Designing a minibinder against Hcp1

The target is an Hcp1 family protein of the type VI secretion system, from Burkholderiales. Its site spans a face of beta strands, the end of a helix and several neighbouring loops.

Target sequence: MSDHTVITMKMDGIPGDSLIAGATDHVDILSFAYSASIPIDGRGPGLSGSGATYVSPISLHKKQCKASAPAEKQFYEGKPIKTVEIHEYKADGEAQPKPFMKITLTNARIWQYQISPGGVEDFSMTFESVKREYFKQNTETSALEPAGNVTFDILTKKVS

The binder has 63 residues and meets the site with two helices.

Starting binder: SEERREIIEFFQRYLDKLDSSEKRALANADSEEEREEDRRWFERMRSQYREKMQANLEAADAQ

Predicted structure:
Amino acid sequence: MSDHTVITMKMDGIPGDSLIAGATDHVDILSFAYSASIPIDGRGPGLSGSGATYVSPISLHKKQCKASAPAEKQFYEGKPIKTVEIHEYKADGEAQPKPFMKITLTNARIWQYQISPGGVEDFSMTFESVKREYFKQNTETSALEPAGNVTFDILTKKVS
Amino acid sequence: SEERREIIEFFQRYLDKLDSSEKRALANADSEEEREEDRRWFERMRSQYREKMQANLEAADAQ
Repeated sequence: MSDHTVITMKMDGIPGDSLIAGATDHVDILSFAYSASIPIDGRGPGLSGSGATYVSPISLHKKQCKASAPAEKQFYEGKPIKTVEIHEYKADGEAQPKPFMKITLTNARIWQYQISPGGVEDFSMTFESVKREYFKQNTETSALEPAGNVTFDILTKKVS
Repeated sequence: SEERREIIEFFQRYLDKLDSSEKRALANADSEEEREEDRRWFERMRSQYREKMQANLEAADAQ
């Protein structure tokens, strides 16, 4: 049984070579990880509501592809990528897979890039804001429906 | 304590990555306007990661 989730990434200005229907110019991604937390301040009077929203950098694991050299160049140049989209897909019985989760990063920068034997690449991005969109399967139609979204803006600490 | 040391080391790695990324960005900026925008961007991000480190240290101390 396959243990892979289907994941693609679209980076503004850095096209990949994904063959997944509906993901033209995306980069195939093997895995990703990030987390968010809000530490609770148990110290100091007057610090109510002062806990920072913590959003770690996102880490990405991929095989070498058309995007590899431009992404590494972006890392060496330190330049921002205006928008990065990450889509994770679930099979729903349709001919074209539909994402059950989308992540959008705004004003991202690649700050770590590692190349390993066998065409394996790992890299990390830091970013100014992240939006997550969720979808759920309709139990009557099997179609995926929007299930809400959340946005964090790291500079303003706004949630919307 | 070991927990505090781990938190400090964890966030220091991120701050080091920001410093390295900033050096590259400033060296490759195409104009002084872009360079100033880069400086402000990195200062905002450093401030954010320092704030997060402090919050994690305070949470660890409260446990």

Every structure and binding outcome here is computed by a predictive model, not measured. Each mutant is made from the current lead, initially the starting binder, and compared with it.

Binder Ser21 grazes target Gly78, Ile110 and Trp111, and binder Ala59 grazes target Ile40. Does S21W+A59V undermine what the current lead does well?

Prediction: Yes, severely. The mutant has no reliable placement on the target. A bulky indole may not fit where the small serine sits, though the valine could also contribute.

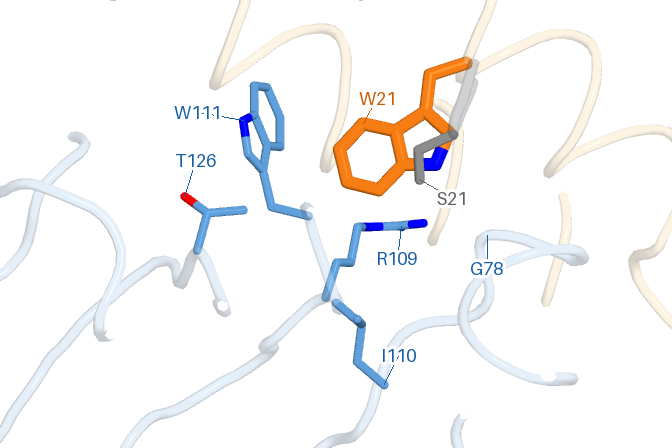
S21W near target Gly78, Ile110 and Trp111, with the old side chain gray, the new one orange and target residues blue. The close-ups each come from a single predicted structure, whose polar contacts are dashed; the text counts only contacts that most of the models share.

Binder Ala25 rests on target Gly78, and binder Phe42 on target Arg109. Is binding up, down or flat after A25V+F42W?

Prediction: Far down. No convincing complex forms. Both substitutions add bulk at existing contacts, so either could push the surfaces apart.

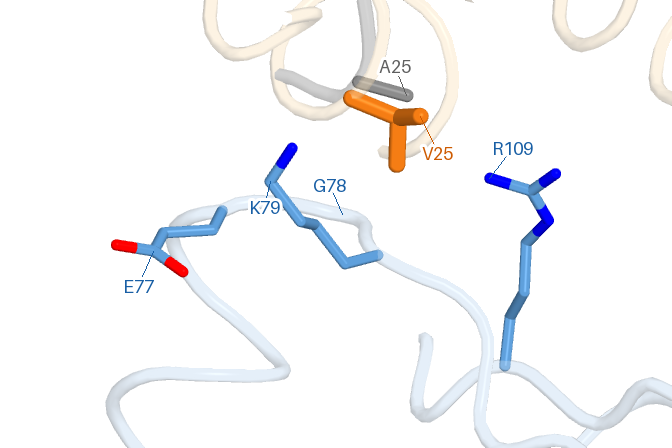
A25V, overlaid on the earlier pose, with target Glu77, Gly78, Lys79 and Arg109.

Binder Tyr14 and Tyr49 both lie against target Pro57 and Trp111, and Tyr49 hydrogen-bonds to target Thr126. How would you characterise binding after Y14F+Y49F?

Prediction: Impaired. Phe14 keeps its partners, but Phe49 loses the hydrogen bond and contacts target Tyr54 instead. Binder Met45 gains target Leu155, while binder Phe11 leaves Tyr54 and the salt bridge from binder Arg44 to target Glu128 disappears. The Tyr49 hydroxyl may hold its ring in place, although it is not removed alone.

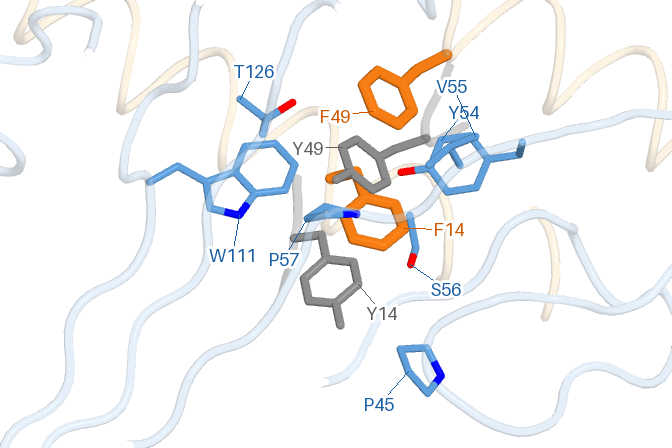
Y14F+Y49F with target Tyr54, Pro57, Trp111 and Thr126.

Binder Tyr14 touches target Pro57 and Trp111, while binder Asp38 forms a salt bridge with target Arg109. Is the interaction likely to be reinforced by Y14F+D38L?

Prediction: No, it is likely to be badly undermined. The binding pose becomes uncertain. Leucine cannot pair with arginine's charge, which is a plausible cause, but Y14F may share the blame.

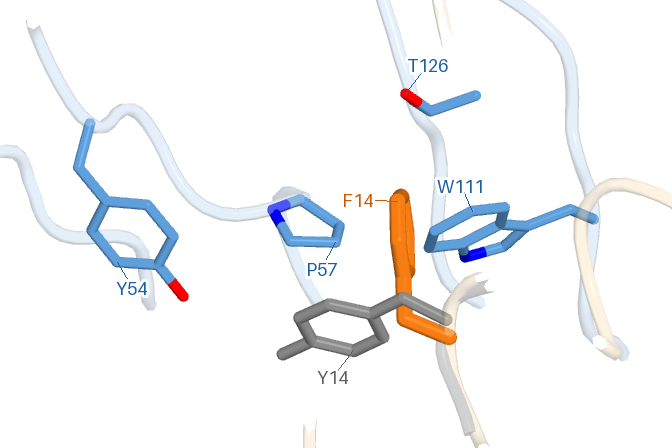
Y14F, overlaid on the earlier pose, with target Tyr54, Pro57, Trp111 and Thr126.

Binder Met45 lightly touches target Thr126 and Phe127, and binder Asn56 brushes target Pro39. Will the target be bound less tightly after M45D+N56E?

Prediction: Yes, much less tightly. The model cannot place this mutant with confidence. Both substitutions put acids beside uncharged target residues, where shedding water may cost more than it returns.

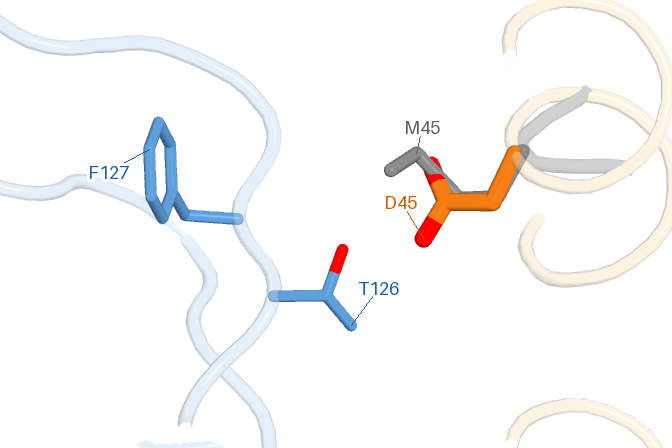
M45D, overlaid on the earlier pose, with target Thr126 and Phe127.

Binder Phe10 just reaches target Tyr54, and binder Lys17 lies against target Trp111 and Gln112. Could you tell me whether F10H+K17L makes a weaker binder?

Prediction: Not weaker; stronger, in fact. His10 remains marginal, and Leu17 keeps the lysine's partners. Leucine may suit the tryptophan surface by offering hydrocarbon without a charge to bury, but the two effects cannot be separated. Both substitutions carry forward into the current lead.

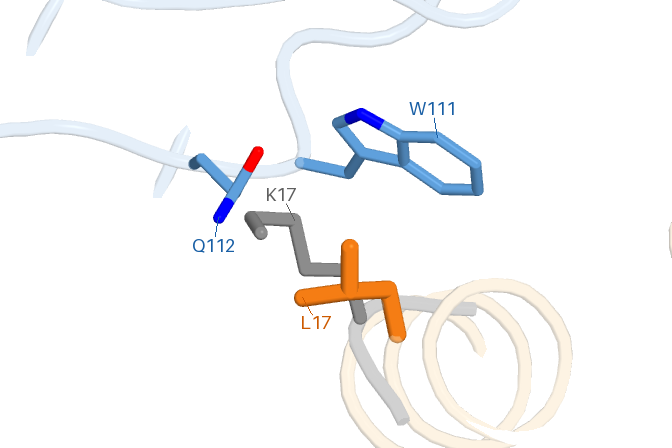
K17L with target Trp111 and Gln112.

Binder Phe42 sits against target Arg109. Does F42L undermine what the current lead does well?

Prediction: Yes, severely. No dependable pose remains. Leucine is still hydrophobic, but it lacks the flat aromatic face that can lie against an arginine, which may be what this spot needs.

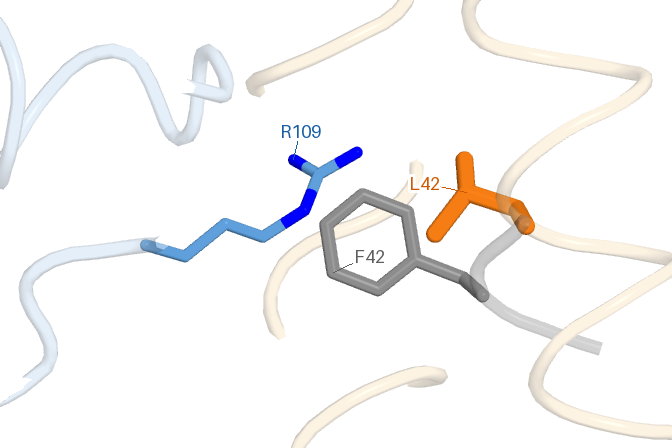
F42L with target Arg109.

At the same contact between binder Phe42 and target Arg109, is binding up, down or flat after F42I?

Prediction: Far down. The complex is again uncertain. A second aliphatic shape faring this way suggests that hydrophobicity alone cannot replace the ring.

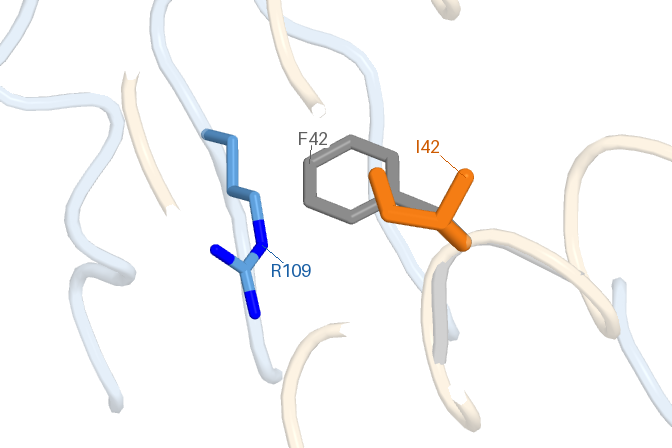
F42I, overlaid on the earlier pose, with target Arg109.

F42Y adds a hydroxyl to the binder ring that meets target Arg109. How would you characterise the resulting binding?

Prediction: Impaired, though less than with leucine or isoleucine. Tyr42 still lies against Arg109. The ring seems to preserve the pose, while the hydroxyl may be crowded or lack a polar partner.

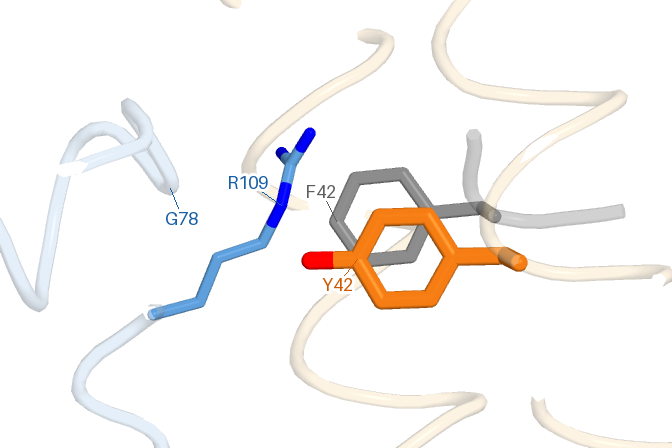
F42Y with target Gly78 and Arg109.

Binder Ala25 nestles against target Gly78. Is the interaction likely to be reinforced by A25L?

Prediction: No, it is likely to be heavily undermined. The mutant finds no reliable position. Glycine lets a helix come very close, probably leaving room for little more than a methyl group. That would also fit the earlier mutant containing A25V.

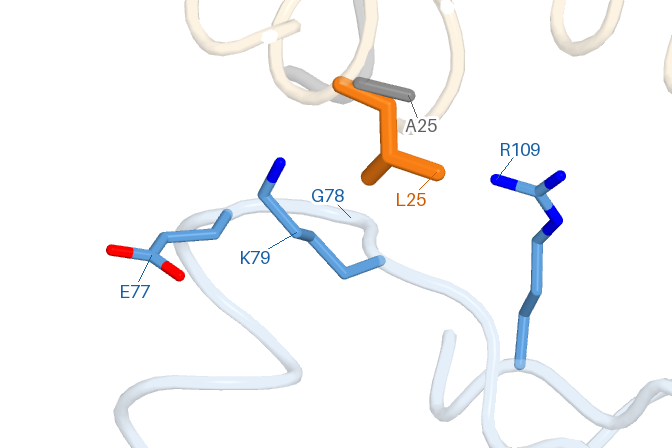
A25L, overlaid on the earlier pose, with target Glu77, Gly78, Lys79 and Arg109.

Binder Arg24 lies along target Phe75 and Tyr76 and hydrogen-bonds to the Phe75 backbone. Will the target be bound less tightly after R24V?

Prediction: Yes, far less tightly. No trustworthy complex emerges. Valine has neither the reach nor a side-chain hydrogen-bond donor, so it probably removes an anchor at the end of the target's helix.

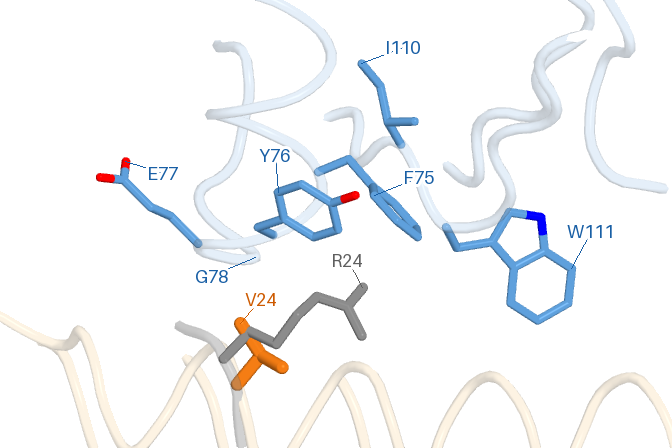
R24V with target Phe75, Tyr76, Glu77 and Gly78.

Binder Asp30, in the loop between the helices, forms a salt bridge with target Lys79, and binder Phe42 contacts target Arg109. Might D30Y+F42W make this a weaker binder?

Prediction: Yes, a much weaker one. Its placement is unresolved. Tryptophan may be too large for a position that has resisted every replacement, but F42W is never tried alone, and the cost of D30Y is unknown.

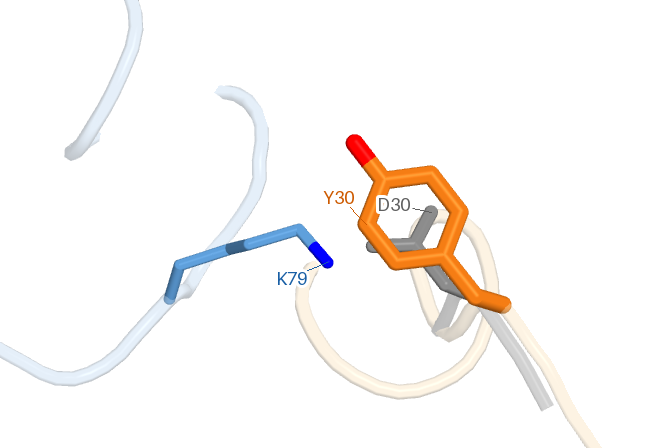
D30Y, overlaid on the earlier pose, with target Lys79.

Binder Asn56, late in the second helix, and the terminal Gln63 have no lasting target contact in the current lead. Does N56F+Q63E undermine what that lead does well?

Prediction: No, it builds on it. Phe56 settles against target Ile38, Pro39 and Tyr54, while Glu63 only grazes target Asp41. Binder Lys52 also comes near the like charge of target Lys157. Covering the hydrophobic loop patch is the likelier source of the gain, though it is not isolated. Both substitutions join the current lead.

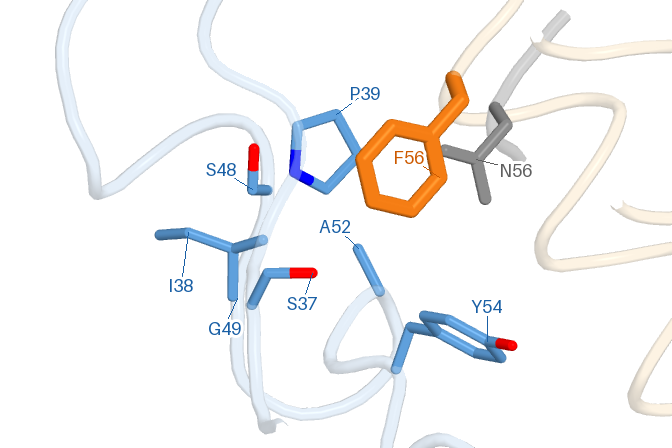
N56F with target Ile38, Pro39 and Tyr54.

Binder Arg44 leans on target Leu155, and binder Phe56 covers target Ile38, Pro39 and Tyr54. Is binding up, down or flat after R44L+F56V?

Prediction: Far down. The model no longer finds a credible pose. Valine may be too short to span the loop patch, and leucine gives up arginine's reach and charge. Either could be responsible.

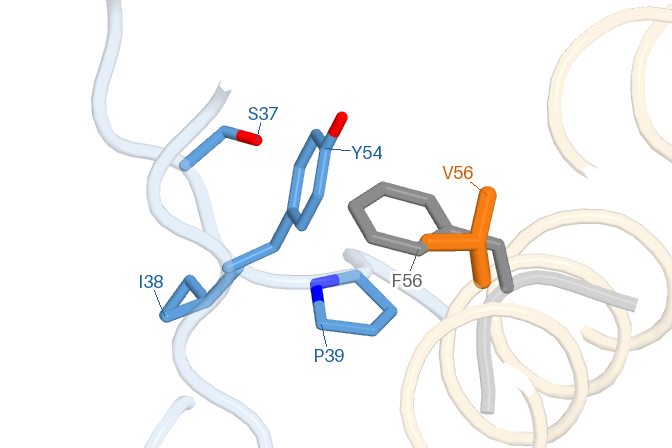
F56V, overlaid on the earlier pose, with target Ile38, Pro39 and Tyr54.

Binder Lys52 touches target Ala52, Thr53 and Tyr54, hydrogen-bonds to the backbone of target Gly51 and Thr53, and sits near target Lys157. How would you characterise binding after K52W?

Prediction: Improved. Trp52 keeps the Thr53 backbone bond and lies against Thr53, Tyr54 and target Ile154. Binder Met45 also gains Ile154, although binder His10 loses a hydrogen bond to Tyr54 and binder Tyr49 leaves that ring. The indole probably helps by adding nonpolar surface and removing charge repulsion while still donating a hydrogen bond. This mutant becomes the current lead.

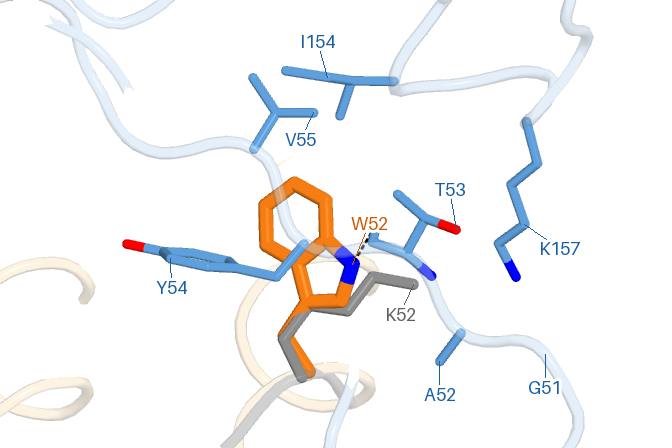
K52W with target Thr53, Tyr54, Ile154 and Lys157.

Binder Ala29 skims target Lys79, and binder Glu63 has no persistent contact in the current lead. Is the interaction likely to be reinforced by A29V+E63L?

Prediction: No, it is likely left about as it is. Val29 makes no steady contact, and Leu63 only brushes target Asp41. Lys79 loses its salt bridges to binder Asp30 and Glu34 and its hydrogen bond with the backbone of binder Asn28, so these polar links may contribute little. Neither substitution is kept.

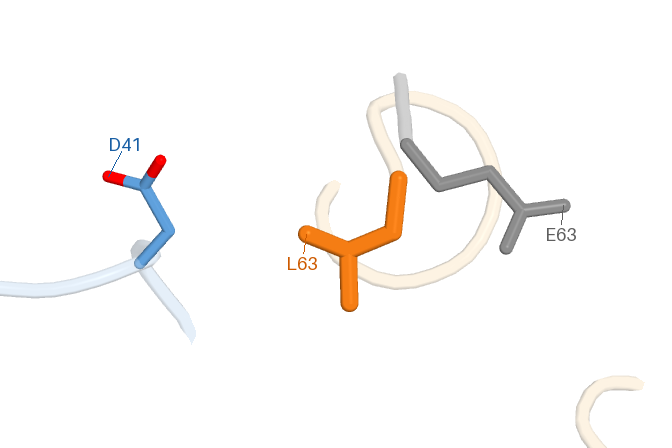
E63L with target Asp41.

Binder Asp38 pairs with target Arg109, and binder Gln48 rests on target Ile154. Will the target be bound less tightly after D38S+Q48D?

Prediction: Yes, much less tightly. Ser38 hardly reaches Arg109, and binder Tyr49 loses its hydrogen bond to target Thr126. Asp48 keeps Ile154 and gains a salt bridge to target Lys157, and binder His10 bonds to target Tyr54, but these do not compensate. Together with the D38L mutant, this suggests that Arg109 needs its acidic partner, though neither case isolates it.

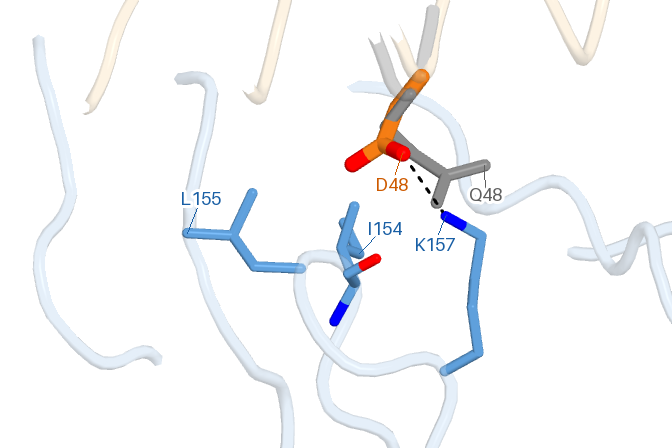
Q48D with target Ile154, Leu155 and Lys157.

The best design overall carries F10H+K17L+K52W+N56F+Q63E. It is predicted to bind far better than the starting binder, with a confidently modelled interface.

Final binder: SEERREIIEHFQRYLDLLDSSEKRALANADSEEEREEDRRWFERMRSQYREWMQAFLEAADAE

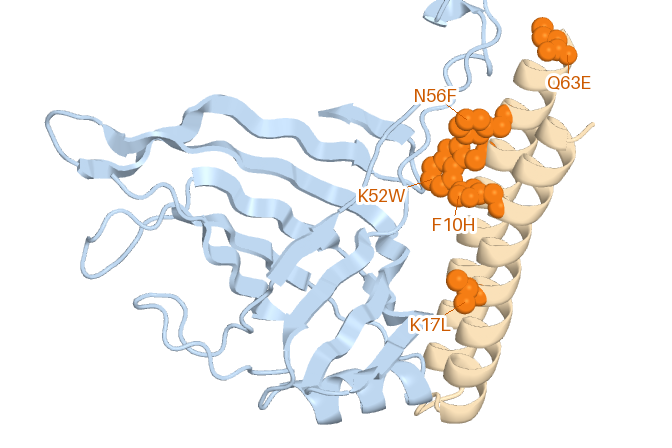
The final complex, with the target pale blue, the binder pale orange and side chains that differ from the start as orange spheres.

What does this target want from a binder? The predictions most clearly favor phenylalanine at binder position 42 against target Arg109, a small alanine at 25 against target Gly78, and arginine at 24 reaching the target Phe75 backbone. Tryptophan at 52 is favored for joining the target's Thr53 and Tyr54 loop to Ile154.

With less certainty, because the evidence comes from paired substitutions, they favor aspartate at binder position 38 for target Arg109, tyrosine at 49 for target Thr126, leucine at 17 on target Trp111, and phenylalanine at 56 over target Pro39 and Tyr54. The salt bridges to target Lys79 appear more dispensable.

The predictions argue against replacing binder Phe42, even with tyrosine, enlarging Ala25 or swapping Arg24 for a short nonpolar residue. More tentatively, they disfavor bulk at binder position 21, acids at 45 and 56, and giving up the Arg109 salt bridge for one elsewhere.